# Reshaping a minibinder against DnaK suppressor protein

A lone asparagine sits among the acidic and hydrophobic side chains of one helix in the target, DnaK suppressor protein from Pseudomonadota. An 80-residue minibinder lays its two helices across this site. Every structure and outcome here is predicted by a computer model, and none has been tested in the laboratory.

Target sequence: MDMDGYRQTLLGRRLELSSRLGKISGDLSEQRSAESAERAIESENDEVLESLGQAGENELRGIEAALARMEAGSYGRCVTCDAAIAPERLALLPATPFCQDCAPA

Starting binder: NSSGDSPAERKAKEVLVKELIAKFKSDLKLFIRKVKKLAKAVKGGAKRLAKKIFKYVEDQAKELKEDIKKIKDAVKILLN

Computed backbone of the complex, before any changes:
């Protein structure tokens, strides 16, 4: 298991997501245009930004939990059944808490 | 390799591919929604808004590229 490589991947992704969430939060806080057509476009864009923000927050929580499992010595084991997580799964999904059998469909 | 994978190992790799495809499909939907908003902003002459939206289109394009790379890697693992 390349723990150091996975840790660096997770840290880099955490930084990227934190930066994106800050940008989304700032954009959602901006004042609306006075033009009614532009306000409609801004409102529809805000819905997409909120979806992106929620997805980013969910991923960030998963990354933080994975980093915590590295600190605790439990990284690479399924949080549901305690089976070892397949190496190829960790290589592509280093934040996953689930083995192949417990992963959601 | 000679497909020495057990049925369980092969299924695990198929699950991985399926998960990565689902992630790509979700990101693609968001990308398409952003491109549609960009087109509306450009058509409406809202230049500042269009520039803002374009940054998110660029970010989402990078997400799609990474998703495709992971799918490629997972498919190689499955077929090997």
């Amino acid at each position: 298991m390349d723990m150091d490589g996975y840790r660096q991947t997770l840290l880099g992704r955490r930084l990227e997501l934190s930066s994106r969430l800050g940008k989304i939060s700032g954009d959602l806080s901006e004042q609306r245009s006075a033009e009614s057509a532009e306000r409609a476009i801004e409102s529809e864009n805000d819905e997409v930004l909120e979806s992106l923000g929620q997805a980013g927050e969910n991923e960030l929580r998963g990354i933080e939990a994975a980093l915590a499992r590295m600190e605790a010595g439990s990284y690479g084991r399924c949080v549901t059944c305690d089976a070892a997580i397949a190496p190829e799964r960790l290589a592509l999904l280093p934040a996953t808490p689930f083995c192949q059998d417990c992963a959601p469909a | 390799n000679s497909s020495g994978d057990s049925p369980a190992e092969r299924k695990a790799k198929e699950v991985l591919v399926k998960e990565l495809i689902a992630k790509f499909k979700s990101d693609l939907k968001l990308f398409i929604r952003k491109v549609k908003k960009l087109a509306k902003a450009v058509k409406g002459g809202a230049k500042r808004l269009a520039k803002k939206i374009f940054k998110y289109v660029e970010d989402q394009a990078k997400e799609l590229k990474e998703d495709i790379k992971k799918i490629k890697d997972a498919v190689k693992i499955l077929l090997n």

That asparagine is target N45, flanked by I41, E44 and V48. Elsewhere the target presents basic R13, R20 and K23, and a hydrophobic patch at L92 and L93. Each round edits the parent, meaning the best binder so far, and is ranked against it.

## Round 1

Q: Binder A74, on helix 2, only grazes target L92. What does A74Q do?

A: The design ranks lower, and the edit is dropped. Glutamine rests against target L92, but binder L16 loses that same leucine and binder I77 loses target E88. The longer side chain may crowd its neighbours off the patch.

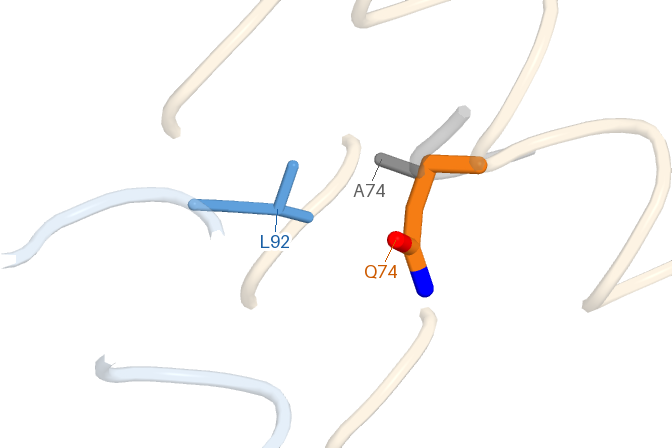
A74Q beside target L92, with the old side chain in gray, the new one in orange and target residues in blue. Here and below, any dashes link polar atoms that lie close in one sampled model; the text counts only contacts that most of the models share.

## Round 2

Q: Binder K37, on helix 1, lies against target E44 and forms a salt bridge with it. How does K37N fare?

A: Computed binding goes up, and this becomes the parent. Asparagine trades the salt bridge for a hydrogen bond to the E44 backbone. Binder R33 gains a hydrogen bond to target S51, and binder K34 to the backbone of target N45. A short polar residue probably lets the helices settle together, even though binder K23 now sits near the like charge of target R13.

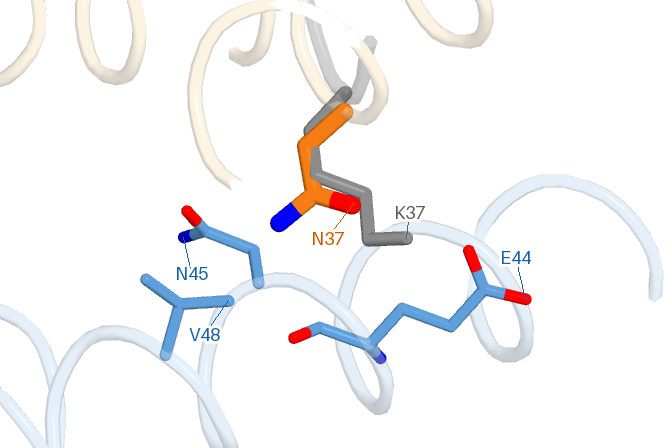
K37N with target E44, N45 and V48.

## Round 3

Q: Binder R33, on helix 1, touches target V48 and hydrogen-bonds to target S51. What follows from R33K?

A: The ranking hardly moves, so the parent stays. Lysine keeps the V48 contact without the bond to S51, which suggests that bond contributes little.

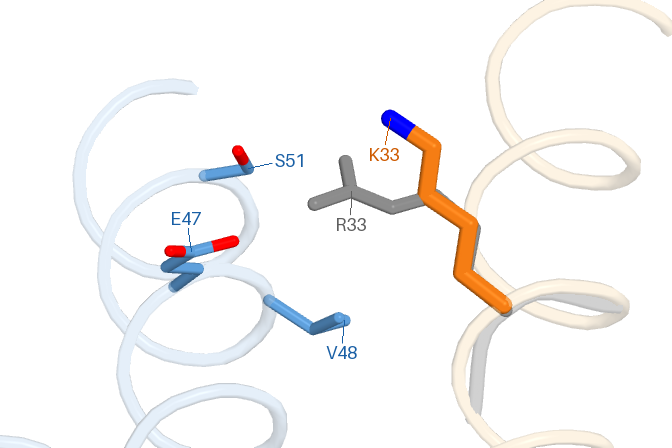
R33K with target E47, V48 and S51.

## Round 4

Q: Binder D73, on helix 2, rests against target L92. What is the effect of D73L?

A: The modelled interaction is about as strong as before, and the edit is not kept. Leucine also meets L92, while binder R33 loses its bond to target S51. Pairing two leucines makes chemical sense, but here it seems to add little to what aspartate offers.

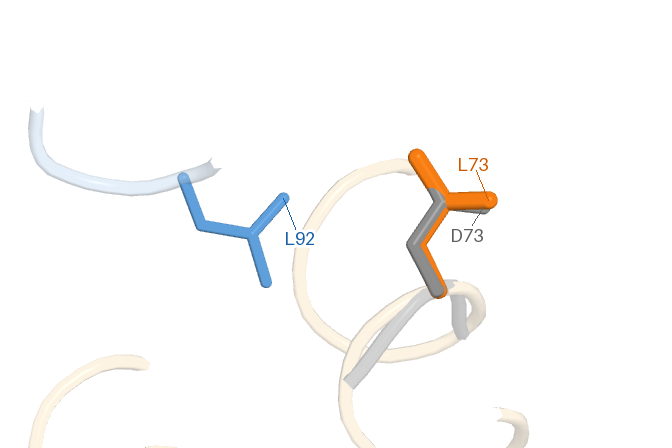
D73L with target L92.

## Round 5

Q: On helix 1, binder L16 nestles among target E88, R89, L92 and L93, while binder A41 brushes target I41. What happens with L16Y and A41V together?

A: The design ranks far lower and is set aside. The binder can no longer be placed reliably on the target, so there are no new contacts to interpret. Tyrosine may be too large for the space that leucine fills, but valine, which suits helices less well than alanine, could share the blame.

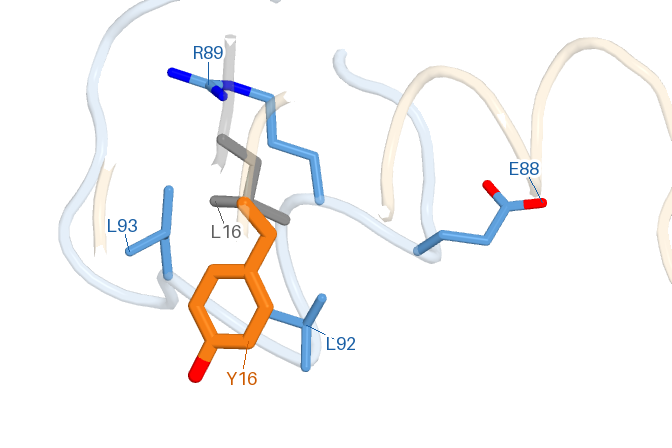
L16Y with target E88, R89, L92 and L93.

## Round 6

Q: Binder R33 still contacts target V48 and bonds to target S51. What does reversing its charge with R33D do?

A: The modelled interaction gets stronger, and R33D is carried forward. Aspartate keeps V48 and gives up the S51 bond. Binder L30 now reaches target S51, binder K34 reaches target L52, and binder N37 shifts its packing from target E44 to N45. Since the long lysine makes no difference here, shortness may be what helps. The contacts show no direct role for the negative charge.

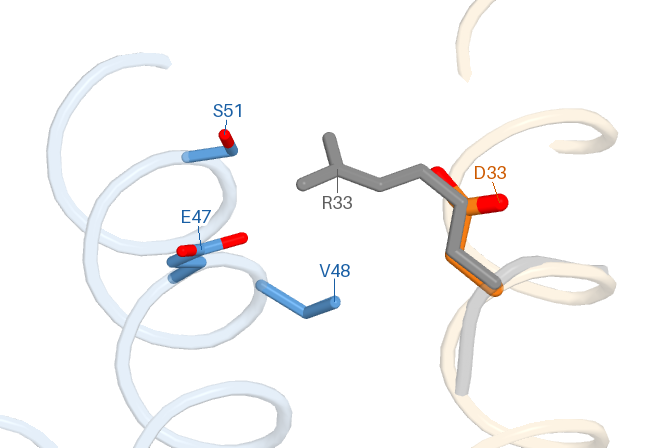
R33D with target E47, V48 and S51.

## Round 7

Q: Binder N37 sits against target N45, and binder D73 against target L92. How does the pair N37L and D73L compare?

A: Computed binding goes down, and neither edit is kept. Binder L37 touches target E44, N45 and V48, and binder L73 stays on target L92. Despite some added packing elsewhere, binder K34 loses its bond to the N45 backbone and its contact with target L49, and binder L30 leaves target S51. D73L alone is neutral on an earlier parent, so the likelier cause is a branched, nonpolar residue at 37 disturbing the local fit.

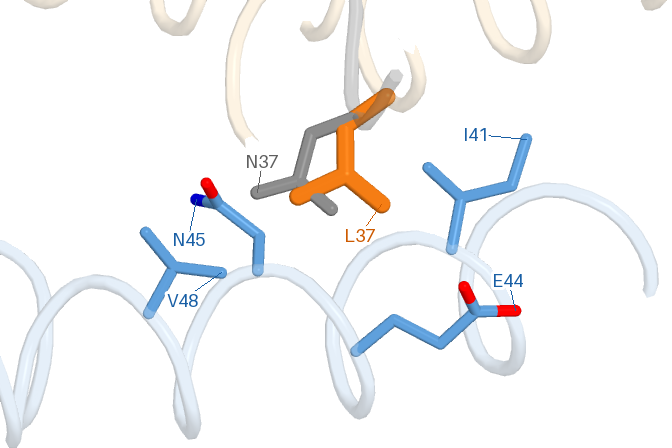
N37L with target I41, E44, N45 and V48.

## Round 8

Q: Binder K70, on helix 2, hydrogen-bonds to the backbone of target L92. What comes of K70R?

A: It ranks about level with the parent, which stays. Arginine only skims L92, and binder E63 gains packing against target R20. The backbone bond appears dispensable, at least while the positive charge remains.

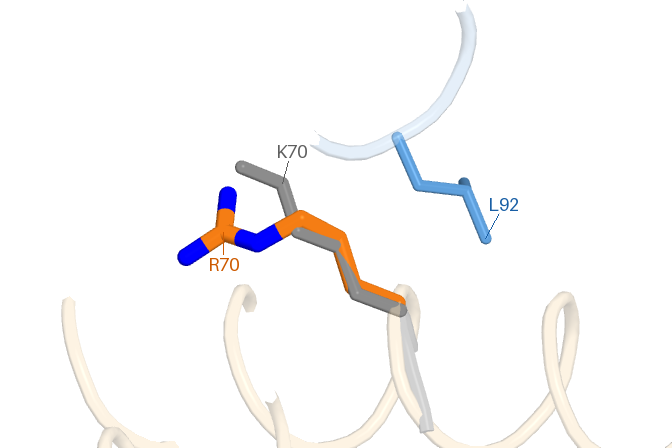
K70R with target L92.

## Round 9

Q: Binder E63, on helix 2, forms salt bridges with target R13 and R20 but lies near the negative target E16. Where does E63Y rank?

A: It lands in about the same place and is not adopted. Tyrosine lies across R13, E16 and R20, and hydrogen bonds appear from binder Q60 to target R20 and from binder Y56 to the backbone of target I24. Besides the glutamate's salt bridges, the design loses the bridge from binder D59 to target K23 and the bond from binder K34 to the target N45 backbone. Gains and losses plausibly cancel.

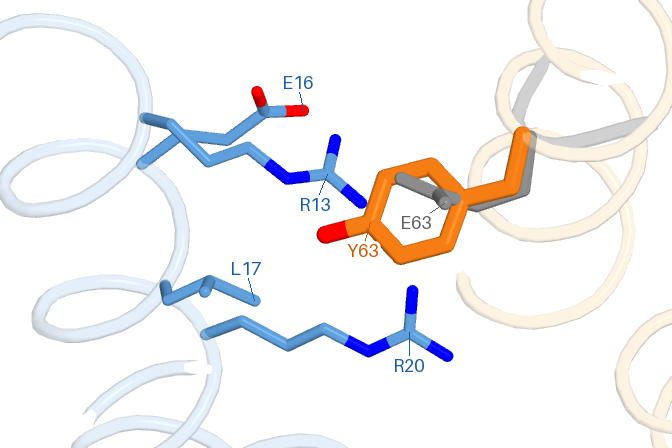
E63Y with target R13, E16, L17 and R20.

## Round 10

Q: On helix 1, binder A12 touches target Q100 and binder N37 touches target N45. What do A12L and N37Y do together?

A: Computed binding drops sharply, and the parent stands. Binder L12 reaches target A86 and E88 as well as Q100, while binder Y37 meets target E44 and V48 instead of N45. Binder L16, L20 and L30 lose target E88, L93 and S51 respectively. Added bulk may lever helix 1 out of place, though neither edit can be singled out.

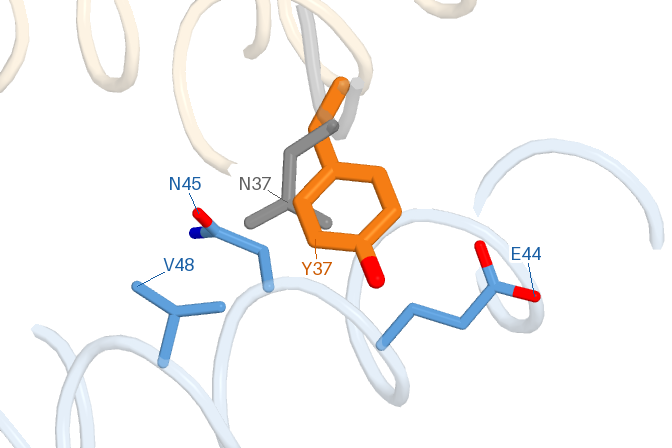
N37Y with target E44, N45 and V48.

## Round 11

Q: Binder K40, on helix 1, lies along target E44 in a salt bridge, and binder I77, on helix 2, contacts target E88. What about K40L with I77Y?

A: The modelled interaction holds steady, and both edits are left behind. Binder L40 makes only glancing contact with target I41 and E44, while binder Y77 spans target E88 and L92. Binder Y56 also bonds to the backbone of target I24. Either these gains offset the lost salt bridge, or neither position is very sensitive.

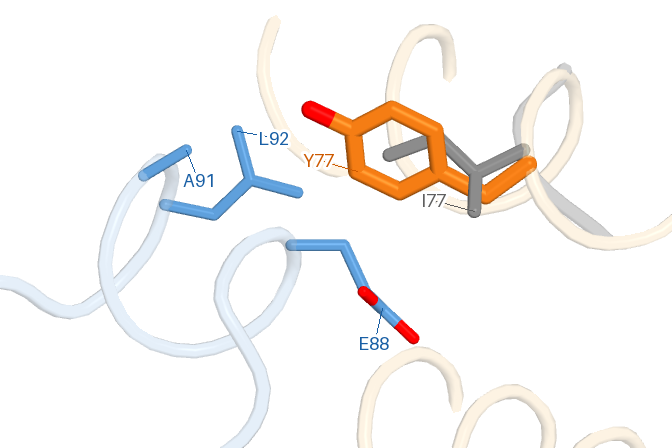
I77Y with target E88, A91 and L92.

## Round 12

Q: Binder K34, on helix 1, hydrogen-bonds to target N45 and lies over target V48, L49 and L52. Binder K55, on helix 2, has no lasting target contact. How do K34L and K55S fare?

A: The design ranks higher, and both edits enter the parent. Binder L34 sits on target V48 and L52, and binder S55 hydrogen-bonds to target K23. Binder N37 now bonds to N45 in the lysine's place, while binder K52 loses a salt bridge to target D27. Leucine may cover this hydrophobic patch without the cost of partly burying a charge, but the two edits' contributions are not separated.

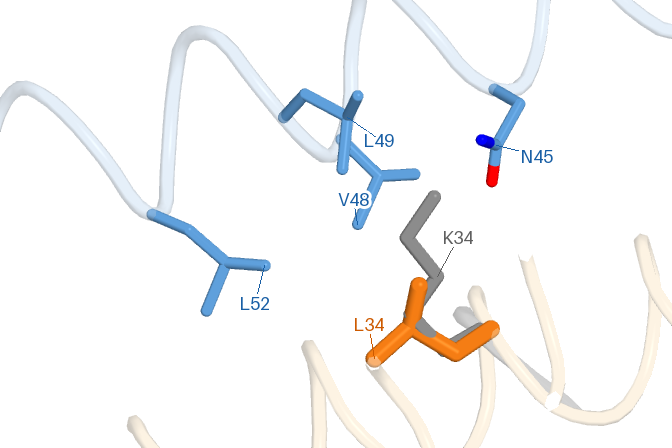
K34L with target N45, V48, L49 and L52.

## Round 13

Q: Binder L34 covers target V48 and L52, and binder L49, on helix 2, contacts target I41 and E42. What results from L34A and L49Y?

A: The modelled interaction gets weaker, so both leucines stay. Alanine scarcely reaches V48 and misses L52, and binder D33 also loses V48. Tyrosine keeps I41 and E42 and adds a hydrogen bond to target N45, while binder K40 and K52 lose packing against target I41 and D27 respectively. Uncovering the hydrophobic patch is a plausible cause, though the tyrosine may also displace its neighbours.

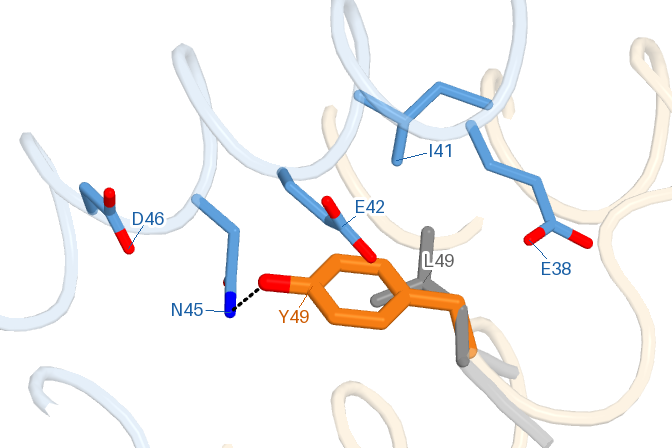
L49Y with target E38, I41, E42, N45 and D46.

## Round 14

Q: Binder S55 hydrogen-bonds to target K23. What does S55G do?

A: Computed binding is essentially unchanged, and serine stays. Glycine makes only faint contact with K23. This suggests that the gain in round 12 comes from K34L or from removing binder K55, rather than from the serine's bond.

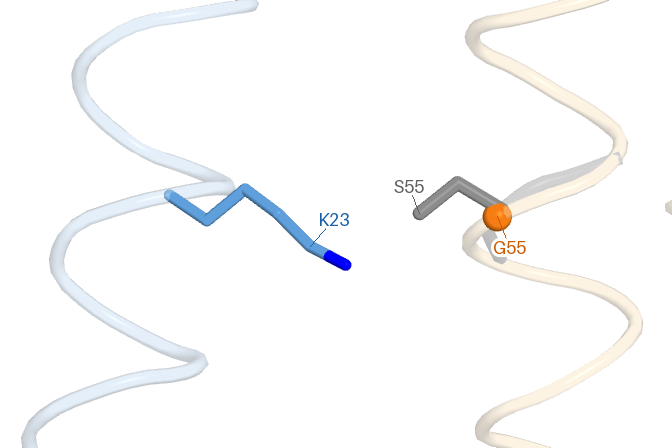
S55G with target K23.

## Round 15

Q: Starting again from binder S55 and its bond to target K23, how does S55D compare?

A: The two designs rank about equally, and the parent is retained. Aspartate hardly reaches K23 and forms no salt bridge despite the opposite charge, perhaps because binder D59 already pairs with that lysine.

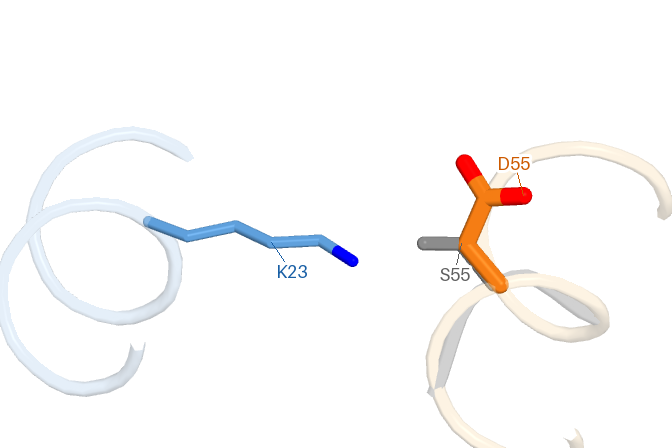
S55D with target K23.

## Round 16

Q: Binder K52, on helix 2, leans on target D27 and forms a salt bridge with E30 in a target loop. What is the effect of K52Y?

A: There is no clear change in rank, so lysine remains. Tyrosine contacts target D27 and R32. Binder L49 swaps target E42 for E38, and binder Y56 loses its bond to the backbone of target K23. Aromatic packing may roughly repay the lost polar contacts.

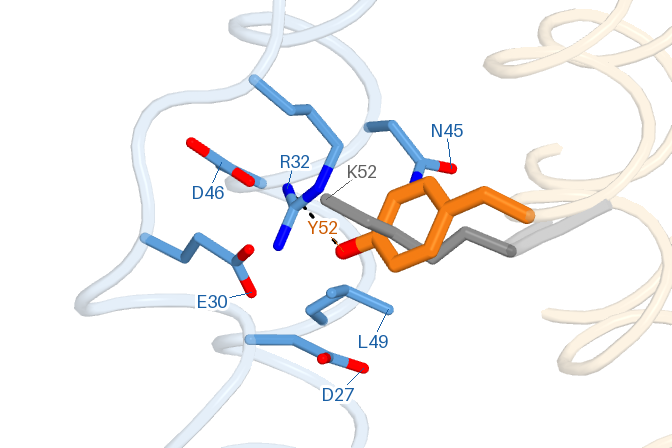
K52Y with nearby target residues, including D27, E30 and R32.

## Round 17

Q: Binder E19, on helix 1, forms a salt bridge with target R89. What happens with E19V?

A: Computed binding stays about level, and the edit is not taken up. Valine loses the bridge and just brushes target L93. The charge pair may be worth little because water competes for both partners.

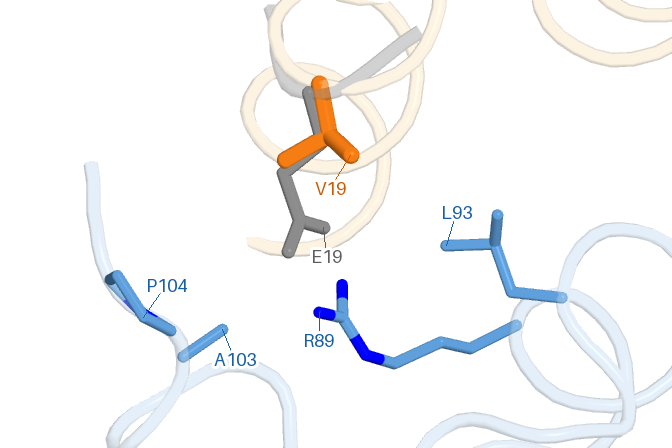
E19V with target R89, L93, A103 and P104.

## The resulting design

The best design is the parent from round 12. It carries R33D, K34L, K37N and K55S, ranks far higher than the start and has a confidently predicted interface.

Its sequence: NSSGDSPAERKAKEVLVKELIAKFKSDLKLFIDLVKNLAKAVKGGAKRLAKKIFSYVEDQAKELKEDIKKIKDAVKILLN

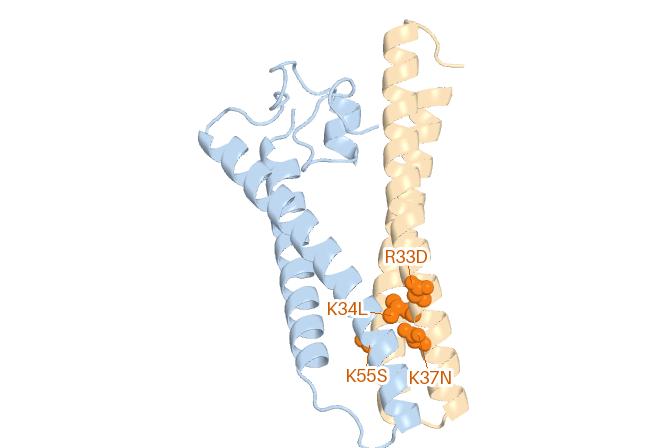
The whole final complex, with the target in pale blue, the binder in pale orange and side chains that differ from the start as orange spheres.

## What this target wants from a binder

The predictions favor a close fit between binder helix 1 and the target stretch from E44 to L52. That means a short aspartate at binder position 33, a leucine at 34 over target V48 and L52, and a compact, polar asparagine at 37 facing target N45. Designs with alanine at 34, or with lysine, leucine or tyrosine at 37, rank lower, although all but the lysine comparison involve a second edit.

Around target L92 and L93, the predictions favor keeping binder L16 and a small residue at 74. They argue against glutamine at 74 and against L16Y combined with A41V.

On helix 2, binder Y56 lies among target K23, I24, D27 and L49, and binder D59 pairs with target K23. Neither is edited, so their importance is inferred from contacts alone. Binder positions 19, 40, 52, 63, 70, 73 and 77 tolerate the alternatives tried, and serine, glycine and aspartate serve about equally at 55. Overall, the predictions favor side chains sized to their place over any one salt bridge, and they disfavor bulk that gains contacts at its neighbours' expense.